The target is a WbqC family protein from Pseudomonas.

Target sequence: MSQALTLKVCAPATDQQRRIALMQPYLLPYLGYFQLIAAVDCFVIYDNVQFIKNGWIERNRYLLGQEPKWFRVSLTKGSHTEQIMEKRIAETFDPGDILNKLSFAYRRAPHAPRMLAWLEALLVEPASSIAELNERILRACCSLIGLQTPIIRSSDLSICSDSRAQGRVLEVVQACAGTRYLNPFNGAHLYQAEAFQQAGICLELLKATLPDYRQGDGEQPFVPGLSILDALMYNDAQVVGAWAKQGEIVRA

Starting nanobody, numbered sequentially rather than by an antibody scheme: EVQLVESGGGLVQPGGSLTLSCAASGFTVSGQRIAWYRQAPGKKRELVAFIDRFDITEYMDSVKGRFTISRDNAKNSVYLQMNSLRAEDTAVYYCAAYLASLGETSWGQGTLVTVSS

The predicted pose of the binder on its target:
Amino acid sequence: MSQALTLKVCAPATDQQRRIALMQPYLLPYLGYFQLIAAVDCFVIYDNVQFIKNGWIERNRYLLGQEPKWFRVSLTKGSHTEQIMEKRIAETFDPGDILNKLSFAYRRAPHAPRMLAWLEALLVEPASSIAELNERILRACCSLIGLQTPIIRSSDLSICSDSRAQGRVLEVVQACAGTRYLNPFNGAHLYQAEAFQQAGICLELLKATLPDYRQGDGEQPFVPGLSILDALMYNDAQVVGAWAKQGEIVRA
Amino acid sequence: EVQLVESGGGLVQPGGSLTLSCAASGFTVSGQRIAWYRQAPGKKRELVAFIDRFDITEYMDSVKGRFTISRDNAKNSVYLQMNSLRAEDTAVYYCAAYLASLGETSWGQGTLVTVSS
Repeated sequence: MSQALTLKVCAPATDQQRRIALMQPYLLPYLGYFQLIAAVDCFVIYDNVQFIKNGWIERNRYLLGQEPKWFRVSLTKGSHTEQIMEKRIAETFDPGDILNKLSFAYRRAPHAPRMLAWLEALLVEPASSIAELNERILRACCSLIGLQTPIIRSSDLSICSDSRAQGRVLEVVQACAGTRYLNPFNGAHLYQAEAFQQAGICLELLKATLPDYRQGDGEQPFVPGLSILDALMYNDAQVVGAWAKQGEIVRA
Repeated sequence: EVQLVESGGGLVQPGGSLTLSCAASGFTVSGQRIAWYRQAPGKKRELVAFIDRFDITEYMDSVKGRFTISRDNAKNSVYLQMNSLRAEDTAVYYCAAYLASLGETSWGQGTLVTVSS
């Protein structure tokens, strides 16, 4: 367990290196999310943690003119203790509310007809929870842009403890036989490096590399932080896939 | 360890201003959802404002136009500028970080704001 700092910090010297990421299931997330997926050997959907509304699970942003706007999946009301996997889609949710907004906003985008048809097929299929819908869409995005990373749910792992926070993250990585945990760079200080070292897991950080592609008429400043849909509306899926494979991994 | 420390509360007259600070340690505020909550005596804790990973801000209706949330990555801090204060703004104000990779919310200890003549 408590190996020499040199071994843990520097270099697991074997072909046993297995990189894991763990992220909540966001709705049509931004390109940087897919950079994380592309960079790991197994991507774990963190569906058994608290749902917080007005984040990125039930909504994301698209671009109308020069203005970011929200599209949203309507959810049932529930307790503040509900987990993401328990959060149900409201019977009143109408996929047309999303599709009509995107159709108008992207009416001049070269890939809009394909992307709208693709999204419609995903949204009209019934889903029991927002986590199920988001997983379906996430897998479809990966397939579309050529990412092959295995995706699993944290709720499917056989973790018998009541661990929380960093302890749960470590147990998830261990359950996946992980030796490296890759976190987004902006989350760098959420984890005590010593706890990862004691568990024999190298903590790594992903610095996203996000292109400023042409949006809209191409005459406007680039608006970052949008759903991957924005990138897919304006670019071939293969190009977006190449961008998803970029990013810089650094040690924490 | 993750810690949030609020400061800047105090007594202020109606119409006055205060700036609350939330200093974070154990994580970087950059790229995190940070929120201010408040709790008046005998009332539920309520969300006042938040700033998300892309610096998009949202506010409860009664504070829109009066309060501004901001982030200073260099100081690893989040601020709540409170202007045109009213008696109903009297509460203990809490800073909270939703640490999505941990699946938990970390809370500060709170700072008291009293708006009184």

All structures and binding effects described here are computed, not measured, and remain predictions however plausible they seem.

Think of Arg33 to His, in the binder's CDR1, as a large downgrade to predicted binding. Arg33 hydrogen bonds to the backbone of target Lys53 and Asn54, whereas the histidine variant cannot be placed reliably on the target. The shorter, mostly neutral ring probably cannot reproduce those bonds. The starting design remains the current lead.

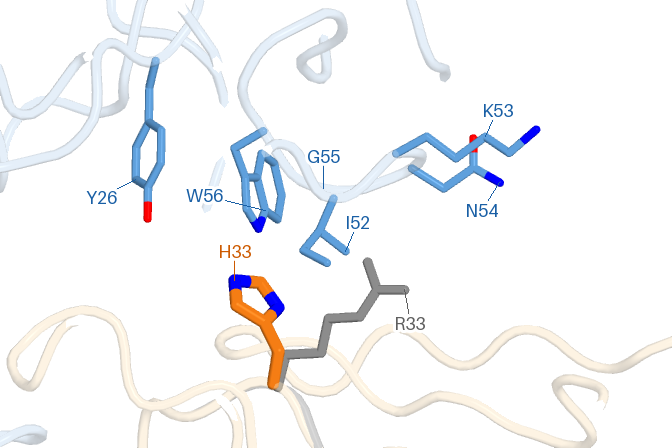
Binder Arg33 to His is overlaid on the earlier pose, with the old side chain gray, the new one orange and target residues, including Lys53 and Asn54, blue. Here and below, any dashes link polar atoms that lie close in one sampled model; the discussion ignores those that don't recur across predictions.

With Gly26 to Thr and Ser30 to Thr in CDR1, the binder's modelled hold on the target loosens sharply. Gly26 only grazes target His189 and Leu190, as Ser30 does target Asn186, and the variant has no dependable binding position. Such light contacts hardly explain the loss, though a branched threonine might distort the loop. Neither substitution is kept.

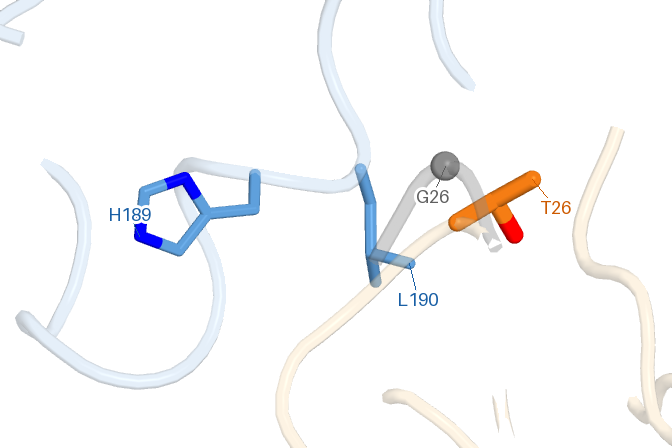
Binder Gly26 to Thr is shown beside target His189 and Leu190.

Predicted binding after Ser101 to Asp in CDR3: improved. The serine lies against target Tyr191 and hydrogen bonds to it through both backbone and side chain. The aspartate instead bonds to target Asn183 and rests on Leu190. A carboxylate is a good acceptor for an asparagine amide, which may make the exchange worthwhile. This variant becomes the current lead.

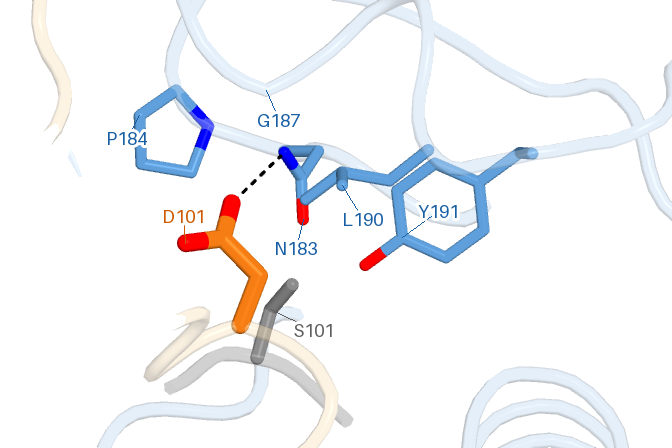
Binder Ser101 to Asp is shown with target Asn183, Leu190 and Tyr191.

After Gln32 to Lys in CDR1 and Ile56 to Gln in CDR2, the computed affinity is much lower. In the current lead, Gln32 hydrogen bonds to the backbone of target Asn186, and Ile56 leans on target Arg61. No trustworthy complex emerges for the variant. Either the altered hydrogen bonding group or the loss of a hydrophobic side chain could be responsible, and both substitutions are dropped.

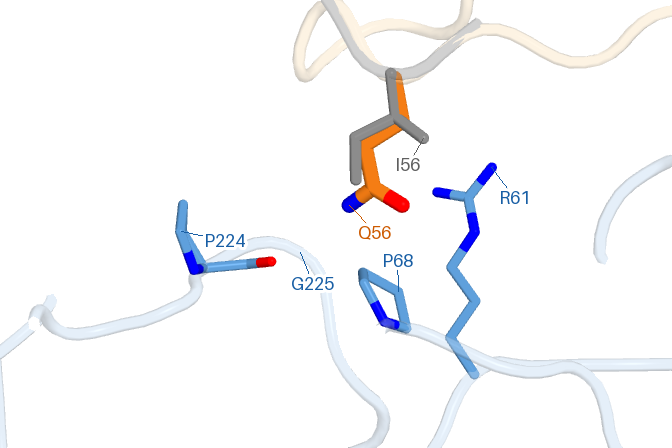
Binder Ile56 to Gln is overlaid on the earlier pose near target Arg61, Pro68, Pro224 and Gly225.

Think of Phe54 to Thr with Glu58 to Phe, both in CDR2, as a major downgrade to expected binding. Phe54 sits against target Tyr30 and Gly225. Glu58 forms salt bridges with target Arg59 and Arg61 and lies against Trp70, to which it also hydrogen bonds. The variant's placement is uncertain. Taking an acid away from two arginines is plausibly costly, but so is losing the ring at 54. The current lead stands.

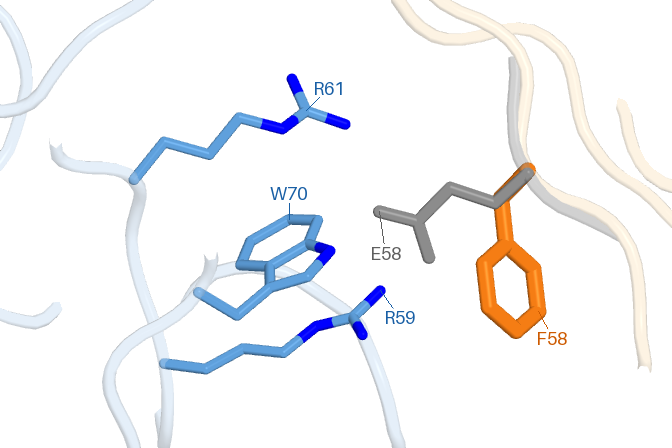
Binder Glu58 to Phe is overlaid on the earlier pose beside target Arg59, Arg61 and Trp70.

With Thr105 to Ser in CDR3, the binder's predicted hold is essentially unchanged. Both residues just brush target Ile52, so the threonine methyl seems to contribute little. The current lead keeps Thr105.

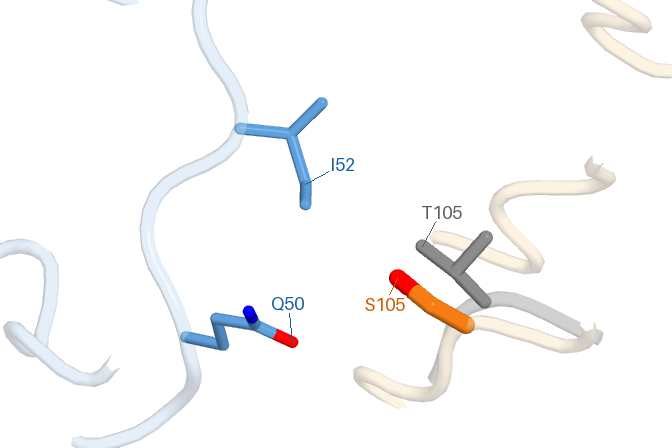
Binder Thr105 to Ser is shown near target Gln50 and Ile52.

Modelled binding after Thr28 to Ile in CDR1 and Leu99 to Ser in CDR3: improved. Position 28 still rests against target His189, and position 99 against target Leu190. Elsewhere, binder Gln32 loses its bond to the backbone of target Asn186, and binder Phe54 leaves target Tyr30 and Gly225. Isoleucine may cover the histidine ring better, but the contacts do not explain the gain, and neither substitution is isolated. Both enter the current lead.

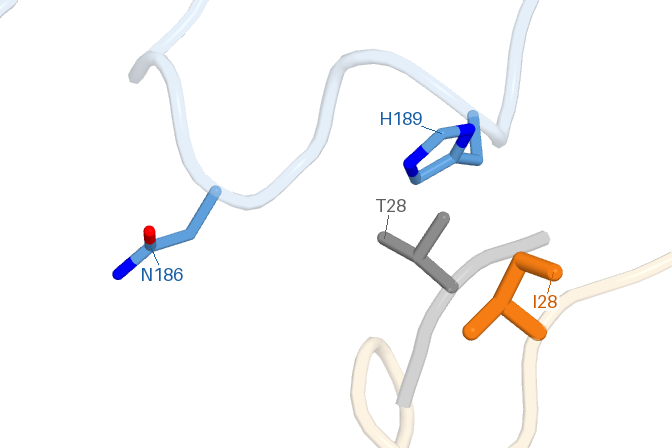
Binder Thr28 to Ile is shown with target Asn186 and His189.

After Ser99 to Phe in CDR3, the predicted affinity is about the same. The ring meets target Leu190, as the serine does, and binder Glu104 gains a hydrogen bond to the backbone of target Ala165. Position 99 apparently accommodates very different sizes. The current lead retains the serine.

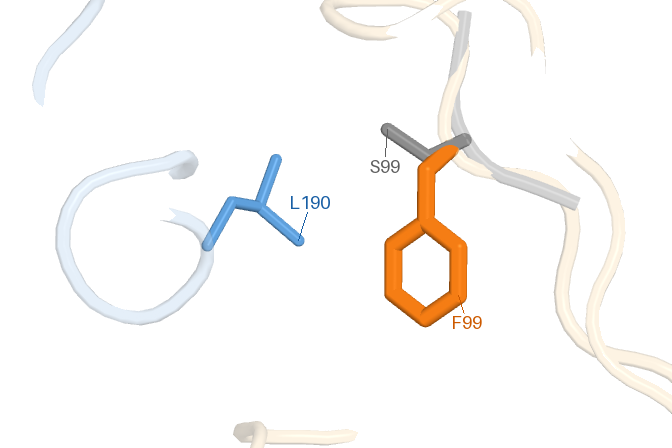
Binder Ser99 to Phe is shown beside target Leu190.

Think of Asp101 to Ala with Leu102 to Val, in CDR3, as a steep downgrade to computed binding. Asp101 bonds to target Asn183 and touches Leu190, while Leu102 nestles among target Ala165, Gln166, Leu190 and Tyr191. With both side chains shortened, no reliable binding arrangement is found. The pair likely removes a polar anchor and hydrophobic filling at once, and it is discarded.

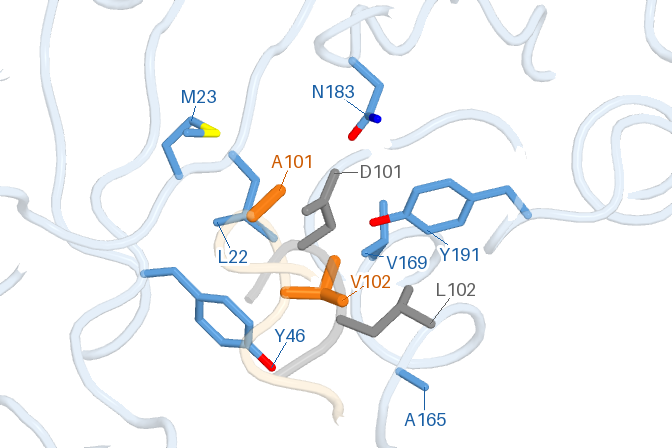
Binder Leu102 to Val and Asp101 to Ala are shown with target residues including Ala165, Val169, Asn183 and Tyr191.

With Ser99 to Phe and Leu102 to Phe in CDR3, the binder's modelled hold tightens. Position 99 stays against target Leu190. Phe102 keeps all of the leucine's partners and also reaches target Val169. New hydrogen bonds join binder Glu58 to target Asn54, binder Tyr98 to the backbone of target Gln50, and binder Asp101 to target Tyr191, although binder Glu104 no longer lies against target Ala165. Since Phe99 alone is neutral, the gain probably comes from Phe102 filling a largely hydrophobic pocket more completely, perhaps helped by Phe99. This variant becomes the current lead.

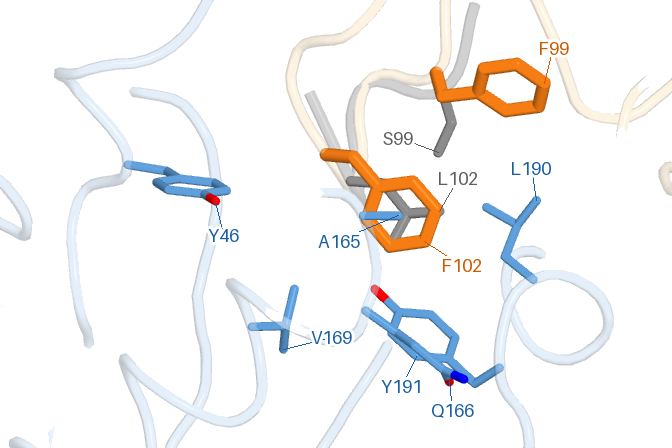
Binder Leu102 to Phe and Ser99 to Phe are shown with target Ala165, Gln166, Val169, Leu190 and Tyr191.

Expected binding after Ile56 to Val in CDR2 and Asp101 to Ser in CDR3: greatly reduced. Val56 keeps the contact with target Trp70 but loses target Trp56. Ser101 still hydrogen bonds to target Tyr191, but gives up the bond to Asn183 and the close fit against Leu190 and Tyr191. The bond from binder Glu58 to target Asn54 also disappears, as do those from the backbone of binder Gly103 and Thr105 to target Gln50. The result fits the earlier preference for aspartate over serine, though the smaller valine may share the blame. Neither is carried forward.

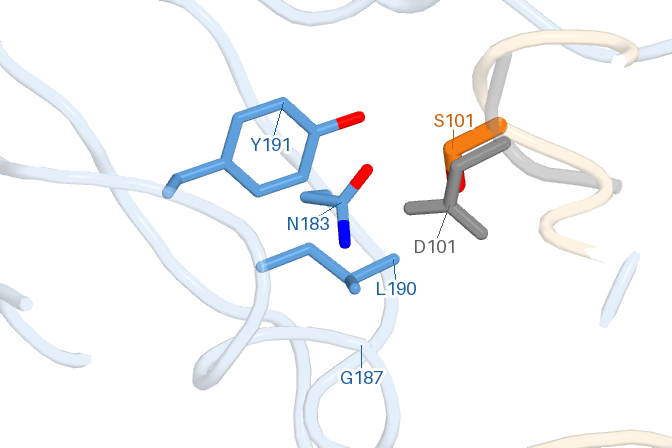
Binder Asp101 to Ser is shown with target Asn183, Gly187, Leu190 and Tyr191.

After Arg53 to Thr and Phe54 to Asp in CDR2, the computed affinity is lower. Arg53 skims target Asn186, while Thr53 has no lasting partner. Asp54 trades the ring's contact with target Trp56 for a salt bridge with target Arg61. Binder Gln32 gains a hydrogen bond to target His189, but binder Ile56 loses target Trp56 and Trp70, and binder Arg33 comes close to the like charge of target Arg59. The new polar contacts seem too little to offset that repulsion and the lost tryptophan contacts. The current lead is unchanged.

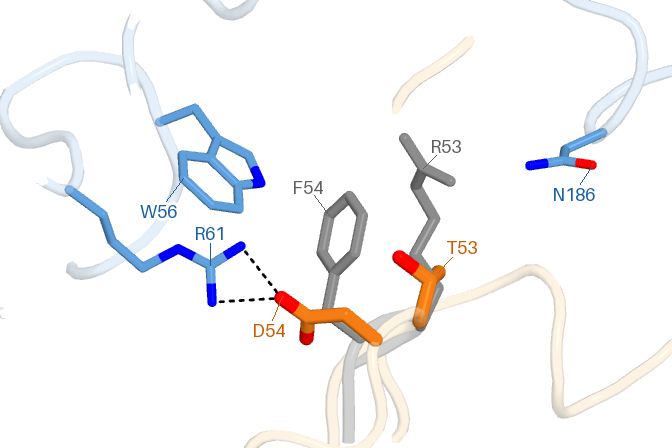
Binder Phe54 to Asp and Arg53 to Thr are shown with target Trp56, Arg61 and Asn186.

Think of Ile28 to Thr in CDR1 with Tyr98 to Trp in CDR3 as a downgrade to predicted binding. Position 28 stays against target His189, which gains a hydrogen bond from binder Gln32. Trp98 still lies along target Gln50 and Ile52, but lacks the tyrosine's bonds to Gln24 and the Gln50 backbone. Binder Glu58 again loses its bond to target Asn54, and binder Gly103 and Thr105 lose their backbone bonds to target Gln50. The tyrosine hydroxyl may help organize this network, although the reversion at 28 could also matter. Both substitutions are set aside.

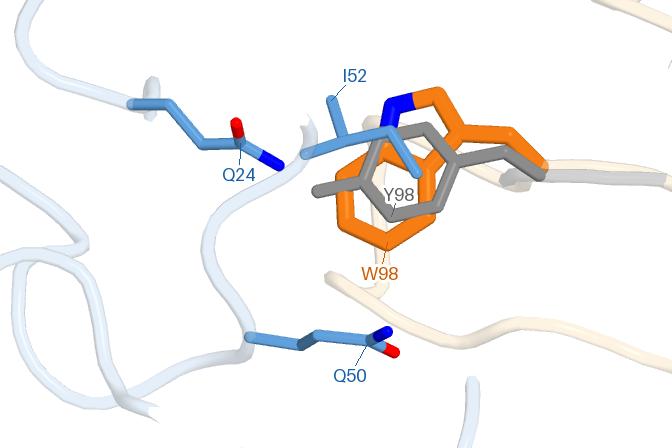
Binder Tyr98 to Trp is shown with target Gln24, Gln50 and Ile52.

With Phe99 to Leu and Ala100 to His in CDR3, the binder's predicted hold loosens. Leu99 still touches target Leu190, and His100 keeps the backbone hydrogen bond to target Gln24. Binder Phe27 gains contact with target Leu190, while binder Glu58 loses its bond to target Asn54 and binder Glu104 no longer rests along target Arg164. The contacts at the substituted positions offer no explanation, though the bulkier histidine might shift the loop. The variant is not adopted.

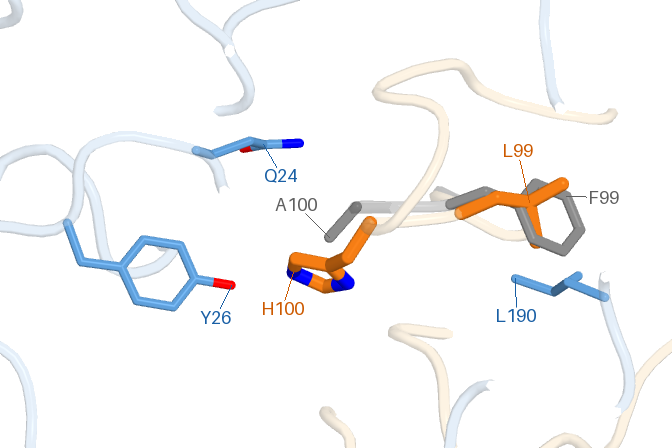
Binder Ala100 to His and Phe99 to Leu are shown with target Gln24, Tyr26 and Leu190.

The best design overall is the current lead, which differs from the start by Thr28 to Ile, Leu99 to Phe, Ser101 to Asp and Leu102 to Phe. It is predicted to bind far better than the starting nanobody, and its interface is modelled with confidence.

Final sequence: EVQLVESGGGLVQPGGSLTLSCAASGFIVSGQRIAWYRQAPGKKRELVAFIDRFDITEYMDSVKGRFTISRDNAKNSVYLQMNSLRAEDTAVYYCAAYFADFGETSWGQGTLVTVSS

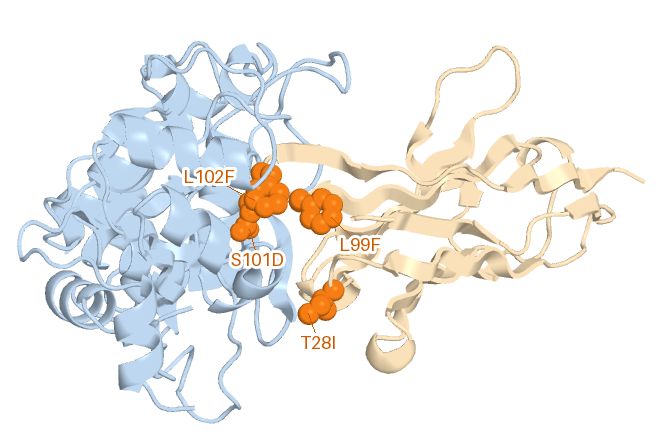
The final complex is shown with the target pale blue, the binder pale orange and the side chains that differ from the start as orange spheres.

The predictions favor a binder whose CDR3 combines hydrophobic filling with hydrogen bonds. That means a large aromatic at 102, reaching target Val169 beside Leu190 and Tyr191, and an aspartate at 101, bonding to target Asn183 and Tyr191. Around them, binder Tyr98 bonds to target Gln24 and Gln50, and binder Glu104 pairs with target Arg164. Position 99 appears more tolerant, accepting serine or phenylalanine.

Outside CDR3, the favored design keeps a long arginine at 33 for the backbone of target Lys53 and Asn54, hydrophobic Phe54 and Ile56 for the target's tryptophans, and an acid at 58 for target Arg59. It also sets Ile28 against target His189, though that preference rests on paired substitutions, as do those in CDR2 and at 98. The predictions argue against histidine at 33, trimming 101 and 102 together, placing threonines at both 26 and 30, and giving up CDR2's hydrophobic contacts for polar ones, even when a new salt bridge results.